Tuning an antibody Fv against a YceI-like protein

A methionine flanked by two prolines marks the site on the target, a lipid/polyisoprenoid-binding YceI-like domain-containing protein from Pseudomonadota. Around it lie mostly nonpolar residues from neighbouring loops and strands. All structures and changes in binding described here come from computation, not experiment.

Target sequence: MAGFSGKWDMVTKSPMGAQSSTLDLQESGGSITGSTTSPMVGTLTLENGKASGRSATWTVKMTVPMPLTLDAQVTLDSDDTFAGTVKAGAFGSWPVTGKRAS

Starting Fv: VH: EVQLVESGGGLVQPGGSLRLSCVASGLTFGNQIVSWVRQAPGKGLEWVSAIFGSRSITYYSDSVKGRFTISRDSSMNTLYLQMDSLRVEDTAVYFCARAMELKTSDGDFAGYVIEYWGQGTLVTVSS VL: QSVVTQPPSVSAAPGQKVTISCSGGSFNFENAPVSWYQQLPGTAPKLLIYDNSQRPSGIPDRFSGSKSGTSATLDITGLQTGDEADYYCGTFEFSRMRLVFGGGTKLTVL

Predicted complex (target, then binder):
């Protein structure tokens, strides 16, 4: 299992504690598509997903509770783990980690 | 011209319930951010709760979560606060508030501030 | 923990200038907008300053705000006896979608 395709458990280390979400990603031709799901905001579709080497970026646009652009930038540490950041609009960036779901 | 008028305050025993109402005139609550802020006698301002957006997503301070319920009725231009399991520390003047959203140039939400305040209604919780 | 700190009181003579400070101890304060509210005795608060330095319509320019890093200030020039009030700073805490107010500053005009 290589690349970003598959299901992932993602943790964002916000100032108020760890926030969990799941990813369902499909990588093809340097592009990433899929969705992210969390209890707080439900399921959102990824936009502008790109993969290059062992790194990926994607955008998620929340509309609930308010409009906010989330920009992820991650790098694979192994075939089954990644680390990086999520930028939340003007509110700053937070570390994220991912682990491939079993 | 713009008025927010609270009602429903009063004296209640610990463990009791009250329902606060706030009627707006000169503006609509619509899908605006609306909130309750309280001030205990001789103390500062404390944010209590807010409703966000057209989906009416609600948030509460830790001190009231599970006991208070914020809601609104857009057809009556009215904001409510249902207060259950009241405690002595809930004694305060409760202000109805309508927020101004802040946005980045890209249209992202950037926070909010309270633009309009009501005059408040006093809730006293005492045995 | 998000803590917003203000001096408990300030005073100055009519016609003078006063500066009220507001500082945050949380690492999110520097990215969040600061607002200022005036509460005259026995009345509801009123918005004076939003988004660090913007004045709503009807607020005179002798009230001004600024923010740098983890600190914000409200400057009031040309003090009048009618400015005697409590002044609160407020900010927005994104992780909890809430407002956090400072403890307030009592302004006395001597």
């Amino acid at each position: 299992m290589a690349g970003f395709s598959g299901k992932w458990d993602m943790v964002t280390k916000s100032p108020m504690g760890a926030q969990s979400s799941t990813l369902d990603l499909q990588e093809s031709g340097g592009s990433i598509t899929g969705s992210t799901t969390s209890p707080m905001v439900g399921t959102l579709t990824l936009e502008n997903g790109k993969a290059s080497g062992r790194s990926a970026t994607w955008t998620v646009k929340m509309t609930v509770p308010m409009p906010l652009t989330l920009d992820a930038q991650v790098t694979l540490d192994s075939d089954d783990t990644f680390a990086g950041t999520v930028k939340a609009g003007a509110f700053g960036s937070w570390p994220v980690t991912g682990k491939r779901a079993s | 011209e713009v008025q927010l008028v609270e009602s429903g305050g009063g004296l209640v025993q610990p463990g009791g319930s009250l329902r606060l109402s706030c009627v707006a005139s000169g503006l609509t609550f619509g899908n605006q951010i609306v909130s309750w802020v309280r001030q205990a006698p001789g103390k500062g301002l404390e944010w209590v709760s807010a409703i966000f957006g057209s989906r009416s997503i609600t948030y509460y301070s830790d001190s009231v979560k599970g006991r208070f319920t914020i809601s609104r009725d857009s057809s009556m231009n009215t904001l409510y606060l249902q207060m259950d399991s009241l405690r002595v520390e809930d004694t305060a003047v409760y202000f109805c508030a309508r927020a101004m959203e802040l946005k980045t140039s890209d249209g992202d939400f950037a926070g909010y501030v309270i633009e309009y305040w009501g005059q408040g209604t006093l809730v006293t919780v005492s045995s | 923990q998000s803590v917003v700190t203000q001096p408990p009181s300030v005073s100055a003579a009519p016609g003078q200038k006063v500066t009220i400070s507001c500082s945050g101890g949380s690492f999110n304060f520097e990215n969040a907008p600061v607002s200022w509210y005036q509460q005259l005795p026995g009345t509801a608060p009123k918005l004076l300053i939003y988004d660090n330095s913007q004045r709503p319509s009807g607020i005179p320019d002798r009230f001004s705000g600024s923010k740098s890093g983890t600190s914000a200030t409200l400057d009031i020039t040309g003090l009048q006896t009618g400015d005697e009030a409590d002044y609160y700073c407020g900010t927005f805490e994104f992780s909890r979608m809430r407002l956090v107010f400072g403890g307030g500053t009592k302004l006395t005009v001597l």

Residues of the binder carry H: for the heavy chain or L: for the light chain, numbered sequentially along each, and target residues have no prefix. Each variant is compared with the baseline, the most favorable design up to that point, which stays in place unless a variant improves on it.

What happens when H:Thr104, in CDR-H3, is changed to Glu? Predicted binding is unchanged. The threonine only grazes Ala90, while the longer glutamate rests against it. An alanine side chain offers a carboxylate nothing to pair with, which may be why the closer contact earns nothing.

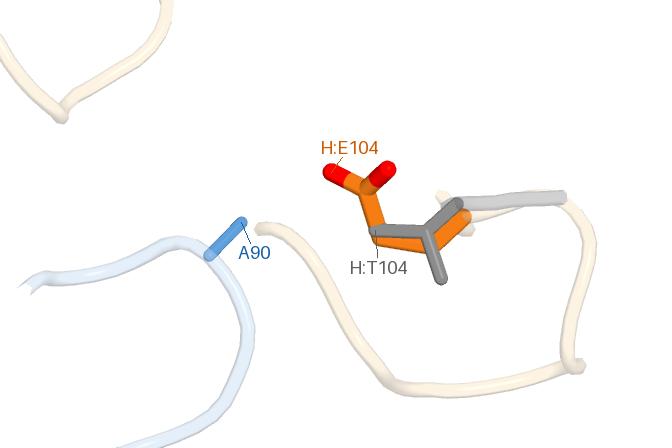
H:Thr104 to Glu beside Ala90, with the old side chain in gray, the new one in orange and the target in blue. Only one of the repeated predictions is pictured each time, with dashes for its possible hydrogen bonds; the text goes by what most predictions agree on, which may be fewer bonds.

How does H:Asp108 to Phe, in the same loop, fare? It is predicted to impair binding severely. The aspartate lies against Leu68 and Thr69 and hydrogen-bonds to Thr69, including its backbone. A phenyl ring cannot form those bonds and needs more room, either of which could matter. The variant cannot be placed reliably on the target, so its contacts are unknown.

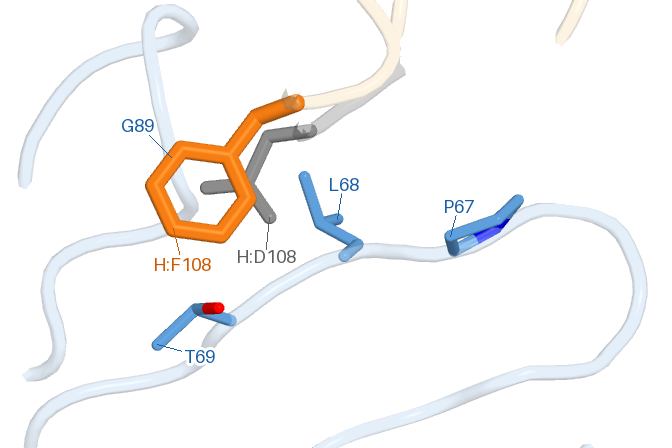
H:Asp108 to Phe, overlaid on the baseline pose, with Pro67, Leu68, Thr69 and Gly89.

What is the effect of L:Phe94 to Trp, in CDR-L3? The substitution is predicted to be neutral. Both rings contact Leu68, Ala88, Phe91 and Trp94, and L:Met97 picks up Pro65. This hydrophobic patch seems to accept the larger ring without rewarding it, and the phenylalanine stays.

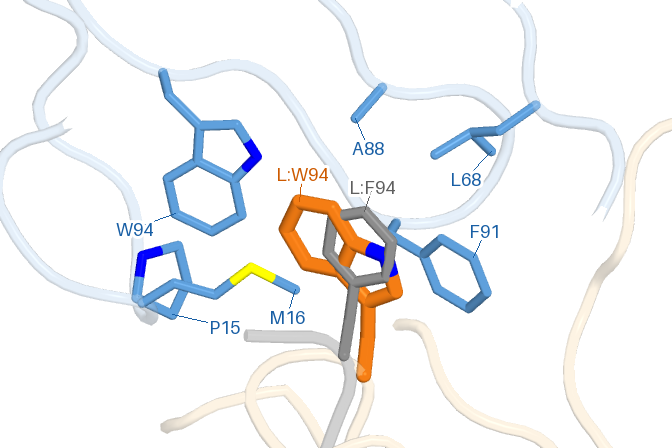
L:Phe94 to Trp among Pro15, Met16, Leu68, Ala88, Phe91 and Trp94.

Does H:Lys103 to Arg, in CDR-H3, make a difference? It is expected to enhance affinity, and the variant becomes the baseline. The lysine has no consistent partner, whereas the arginine lies against Pro67; meanwhile L:Phe94 loses Ala88. Both residues are positive, so the gain plausibly comes from shape, with the flat guanidinium group offering a broader surface to the proline ring.

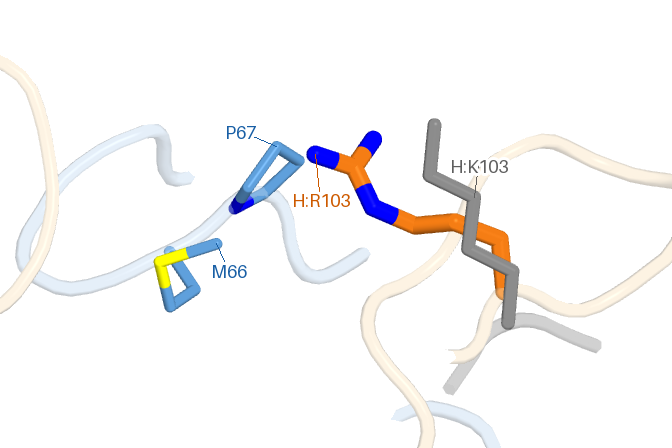
H:Lys103 to Arg near Met66 and Pro67.

And H:Arg55 to Lys, in CDR-H2? Predicted binding is unchanged. The arginine rests on Val64, which the lysine merely brushes, and L:Phe94 regains Ala88 while losing Met16. The contact between H:Arg55 and Val64 appears to be worth little.

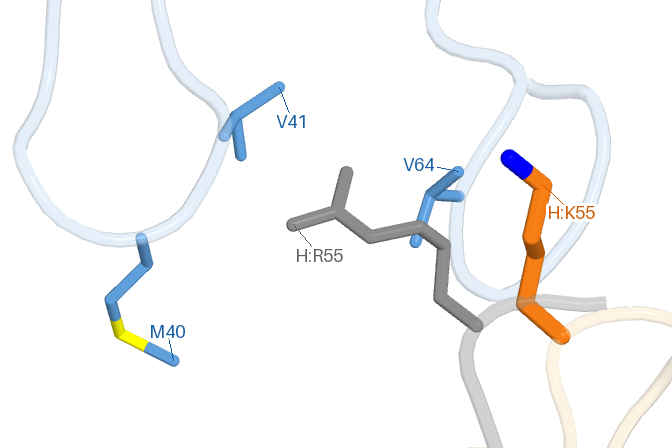
H:Arg55 to Lys near Met40, Val41 and Val64.

What follows from H:Ala110 to Ser, in CDR-H3? This is predicted to improve binding and is carried forward. The alanine skims Phe91, the serine skims both Ala90 and Phe91, and L:Phe94 loses Leu68. Such faint contacts do not explain the gain. The hydroxyl might help to steady the loop, but no hydrogen bond to the target appears.

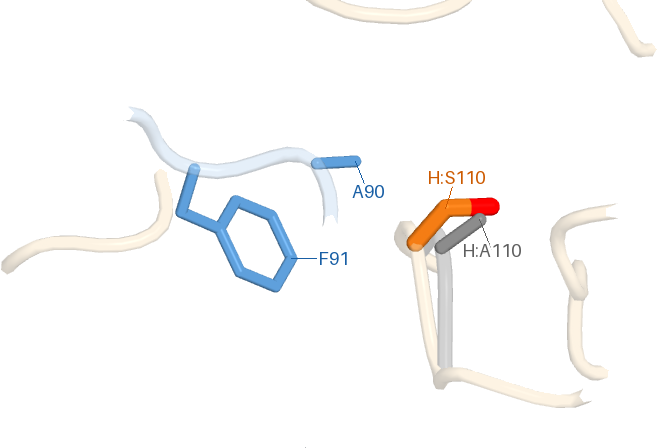
H:Ala110 to Ser beside Ala90 and Phe91.

How about H:Gly107 to Arg, also in CDR-H3? It is expected to reduce affinity. Either residue makes only glancing contact with Pro67, so the interface offers no clear cause. Glycine allows backbone angles that other residues find costly, and the loop may need that freedom just ahead of H:Asp108.

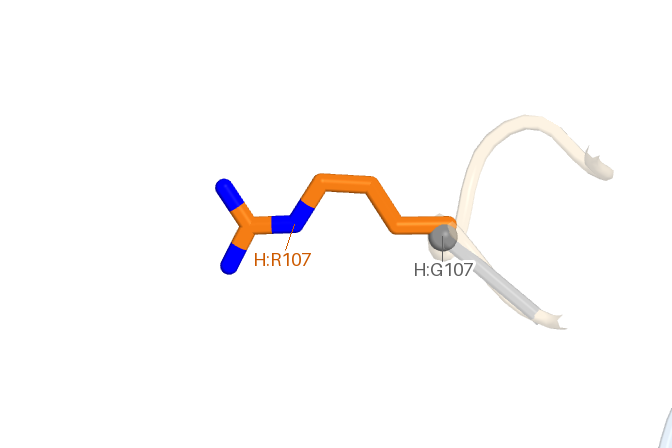
H:Gly107 to Arg, with no target residue near enough to be drawn.

What do H:Arg55 to Ser, H:Ile57 to Tyr and L:Ser95 to Lys do together? The combination is predicted to be beneficial, and all three enter the baseline. In CDR-H2, H:Ser55 gives up Val64, while H:Tyr57 keeps the isoleucine's contacts with Val64 and Pro65, reaches Met40 and hydrogen-bonds to its backbone. In CDR-L3, L:Lys95 touches Pro15 as the serine does. Met66 changes partners, leaving H:Ile33, H:Phe52 and H:Glu101 for L:Phe94 and L:Met97. Tyrosine suits a spot that offers both nonpolar surface and an available backbone group, but its share of the gain cannot be separated from the others.

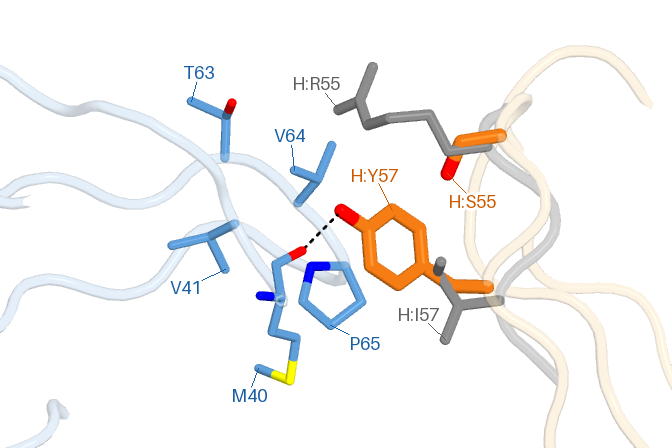
H:Ile57 to Tyr and H:Arg55 to Ser, with Met40, Val41, Thr63, Val64 and Pro65.

What comes of L:Phe94 to Tyr? Predicted binding is reduced. The phenylalanine now sits among Pro15, Met16, Met66, Phe91 and Trp94, and the tyrosine loses Pro15 and Met66. Met66 also leaves L:Met97 and returns to its former heavy-chain partners. Since tryptophan is tolerated in an earlier baseline, the likelier problem is a hydroxyl in oily surroundings rather than size alone.

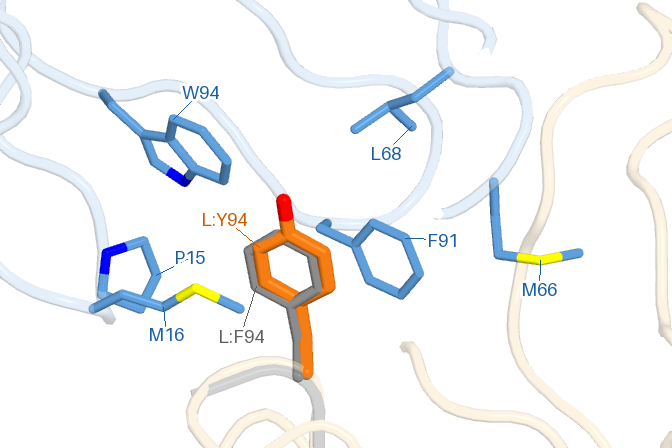
L:Phe94 to Tyr among Pro15, Met16, Met66, Leu68, Phe91 and Trp94.

How does the trio of H:Tyr59 to Phe, H:Gly107 to Ser and H:Phe109 to Met perform? It is predicted to be deleterious. H:Phe59, in CDR-H2, sits closer against Pro65, and H:Ser107 gains Lys61 and a backbone hydrogen bond with Leu68. H:Met109 keeps Met66, Pro67 and the backbone bond to Pro67 but loses Phe91, and H:Asp108 loses Leu68. The missing aromatic contact or the missing glycine may outweigh the additions, though no single substitution can be blamed.

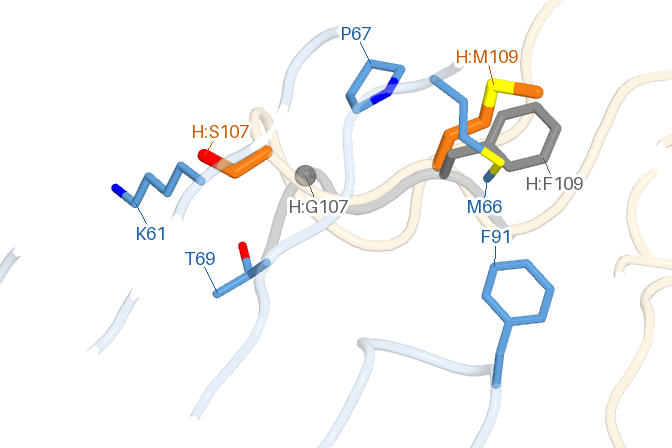
H:Phe109 to Met and H:Gly107 to Ser, with Lys61, Met66, Pro67, Thr69 and Phe91.

What does H:Phe52 to Ser, in CDR-H2, bring? It is predicted to impair binding. The phenyl ring lies against Pro65, while the serine only just reaches Met66. H:Ile33 regains Met66, but H:Tyr57 loses Val64 and L:Phe94 loses Met66. Aromatic rings pair well with proline, and removing this one probably leaves a gap that unsettles its neighbours.

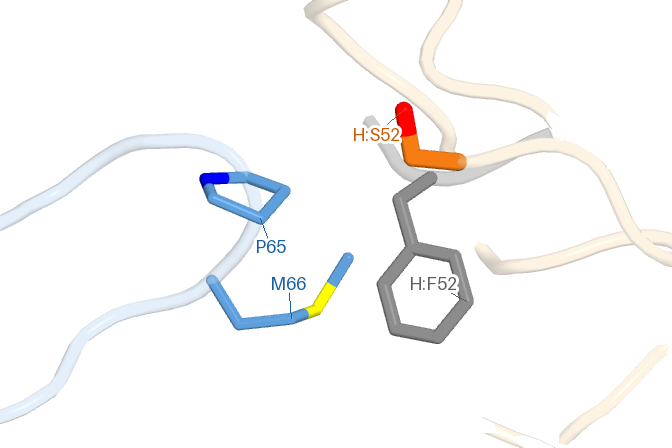
H:Phe52 to Ser beside Pro65 and Met66.

What if H:Ser110 is changed back to Ala? The reversal is expected to reduce affinity. Both residues lightly touch Ala90 and Phe91, so contacts again give no explanation. Still, the predicted preference for serine now holds in both directions and in different baselines.

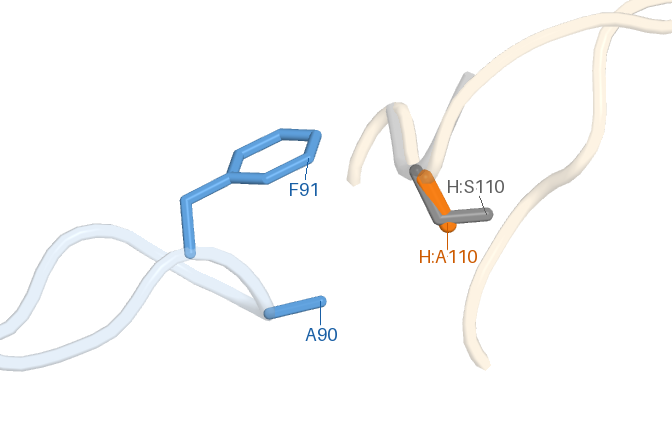
H:Ser110 to Ala beside Ala90 and Phe91.

What is the result of H:Tyr57 to Trp with H:Phe109 to Asn and L:Phe92 to Tyr? Predicted binding is greatly reduced. H:Trp57 adds Val41 but forfeits the hydrogen bond to the Met40 backbone. H:Asn109 keeps Met66 and the backbone bond to Pro67, yet its small polar side chain no longer covers Pro67 or Phe91. L:Tyr92, in CDR-L3, still meets Phe91, and L:Phe94 loses Pro15. The losses at H:57 and H:109 are both plausible causes, and this variant cannot tell them apart.

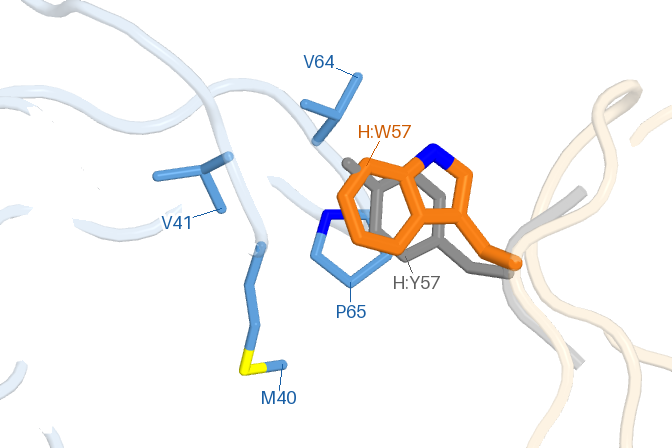
H:Tyr57 to Trp with Met40, Val41, Val64 and Pro65.

Where do H:Arg103 to Asn, H:Asp108 to Met and L:Met97 to Phe lead? Together they are predicted to be strongly deleterious. No trustworthy model of the complex emerges. In the baseline, H:Arg103 rests on Pro67, H:Asp108 bonds to Thr69, and L:Met97, in CDR-L3, contacts Met16 and Met66. Methionine cannot reproduce the aspartate's hydrogen bonds, which echoes the phenylalanine result at H:108, but the other two substitutions may contribute as well.

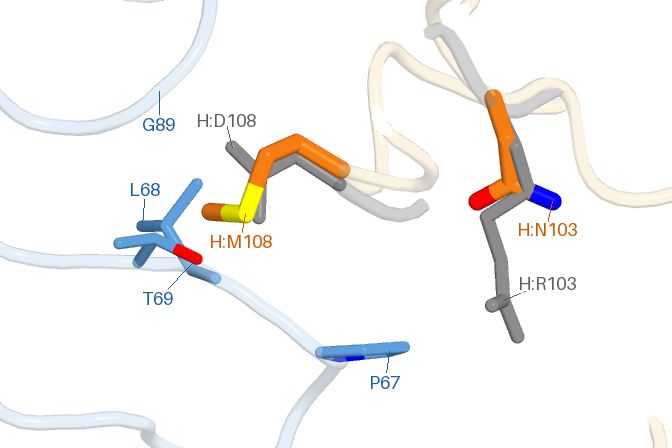
H:Asp108 to Met and H:Arg103 to Asn, overlaid on the baseline pose, with Pro67, Leu68, Thr69 and Gly89.

What about H:Tyr59 to Ser, H:Phe109 to Ser and H:Ser110 to Glu? The set is expected to reduce affinity sharply. H:Ser59 loses a faint contact with Pro65. H:Ser109 holds on to Met66, Pro67 and the backbone bond but not Phe91, and H:Glu110 puts a charge at the edge of nonpolar Ala90 and Phe91. Despite some new contacts elsewhere, H:Tyr57 loses Val64 and its bond to Met40. Every replacement of H:Phe109 has kept the backbone bond and lost Phe91, suggesting that the ring matters, although it has never been changed alone.

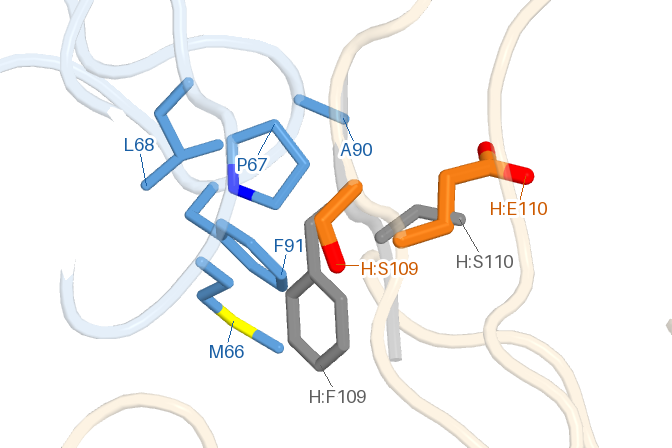
H:Phe109 to Ser and H:Ser110 to Glu, with Met66, Pro67, Leu68, Ala90 and Phe91.

How does H:Phe52 to Leu compare with the baseline? It is predicted to impair binding. Leucine contacts Met66 instead of Pro65, and Met66 shifts from L:Phe94 and L:Met97 toward H:Ile33 and H:Glu101. Taken with the serine result, this implies that being hydrophobic is not enough here and that a flat ring fits Pro65 better.

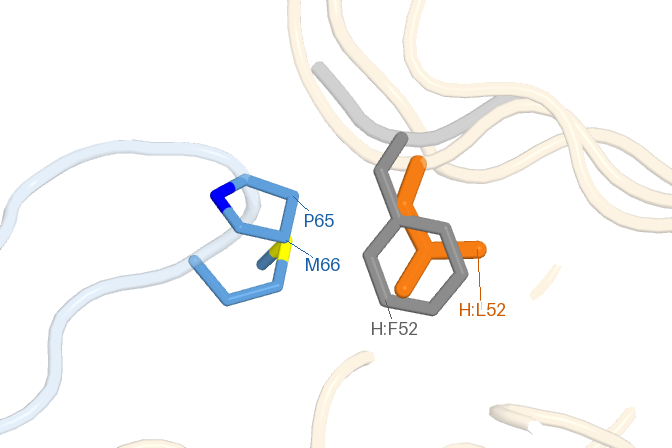
H:Phe52 to Leu beside Pro65 and Met66.

What happens with H:Phe52 to Met, H:Gly107 to Ala and L:Phe94 to Trp combined? Predicted binding is much reduced. H:Met52 touches Pro65 and Met66, and H:Ala107, like the glycine, grazes Pro67. L:Trp94 retains Phe91 and Trp94 but loses Pro15, Met16 and Met66. L:Met97 also loses Met66, which moves toward H:Ile33 and H:Glu101, while L:Lys95 gains Met16. The tryptophan's earlier neutrality need not hold in this altered setting, and the cost cannot be assigned to any one substitution.

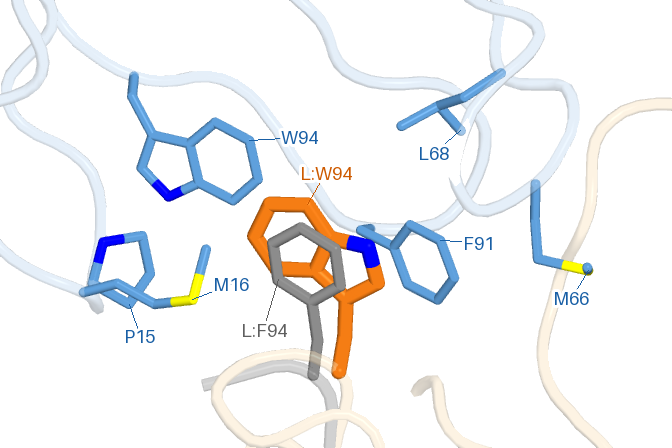
L:Phe94 to Trp among Pro15, Met16, Met66, Leu68, Phe91 and Trp94.

The best design overall carries H:Arg55 to Ser, H:Ile57 to Tyr, H:Lys103 to Arg, H:Ala110 to Ser and L:Ser95 to Lys. It is predicted to bind far better than the starting Fv, and its interface is modelled with confidence.

Final Fv: VH: EVQLVESGGGLVQPGGSLRLSCVASGLTFGNQIVSWVRQAPGKGLEWVSAIFGSSSYTYYSDSVKGRFTISRDSSMNTLYLQMDSLRVEDTAVYFCARAMELRTSDGDFSGYVIEYWGQGTLVTVSS VL: QSVVTQPPSVSAAPGQKVTISCSGGSFNFENAPVSWYQQLPGTAPKLLIYDNSQRPSGIPDRFSGSKSGTSATLDITGLQTGDEADYYCGTFEFKRMRLVFGGGTKLTVL

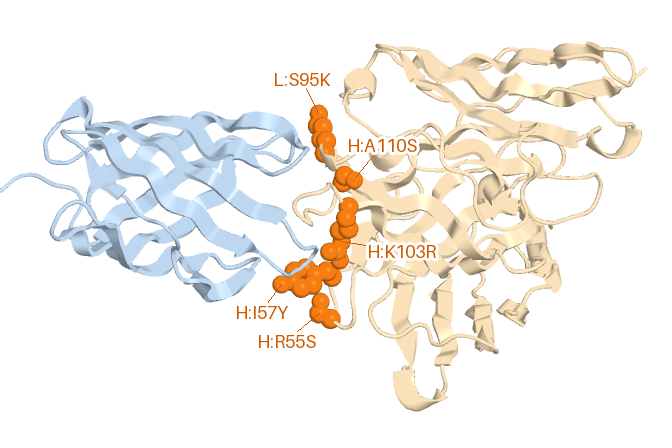
The whole final complex, with the target in pale blue, the binder in pale orange and the side chains that differ from the start as orange spheres.

The predictions favor a binder that surrounds the Pro65, Met66 and Pro67 loop with flat side chains and secures it with hydrogen bonds on either side. That means phenylalanine at H:52 against Pro65, arginine at H:103 against Pro67 and, on evidence from combined substitutions, phenylalanine at H:109 bridging to Phe91. The polar anchors are aspartate at H:108 for Thr69 and, less certainly, tyrosine at H:57 for the Met40 backbone. On the light chain, L:Phe94 fills the hydrophobic patch from Pro15 and Met16 to Phe91 and Trp94, flanked by L:Phe92 and L:Met97. Serine at H:110 and glycine at H:107 are preferred despite hardly touching the target, whereas H:55 and H:104 look tolerant.

The predictions argue against a hydrophobic residue at H:108, losing the ring at H:52 or H:109, tyrosine at L:94 and replacing H:Gly107. Extra contact alone is no assurance of a predicted gain on this target, where the side chain's shape and chemistry need to match its partner.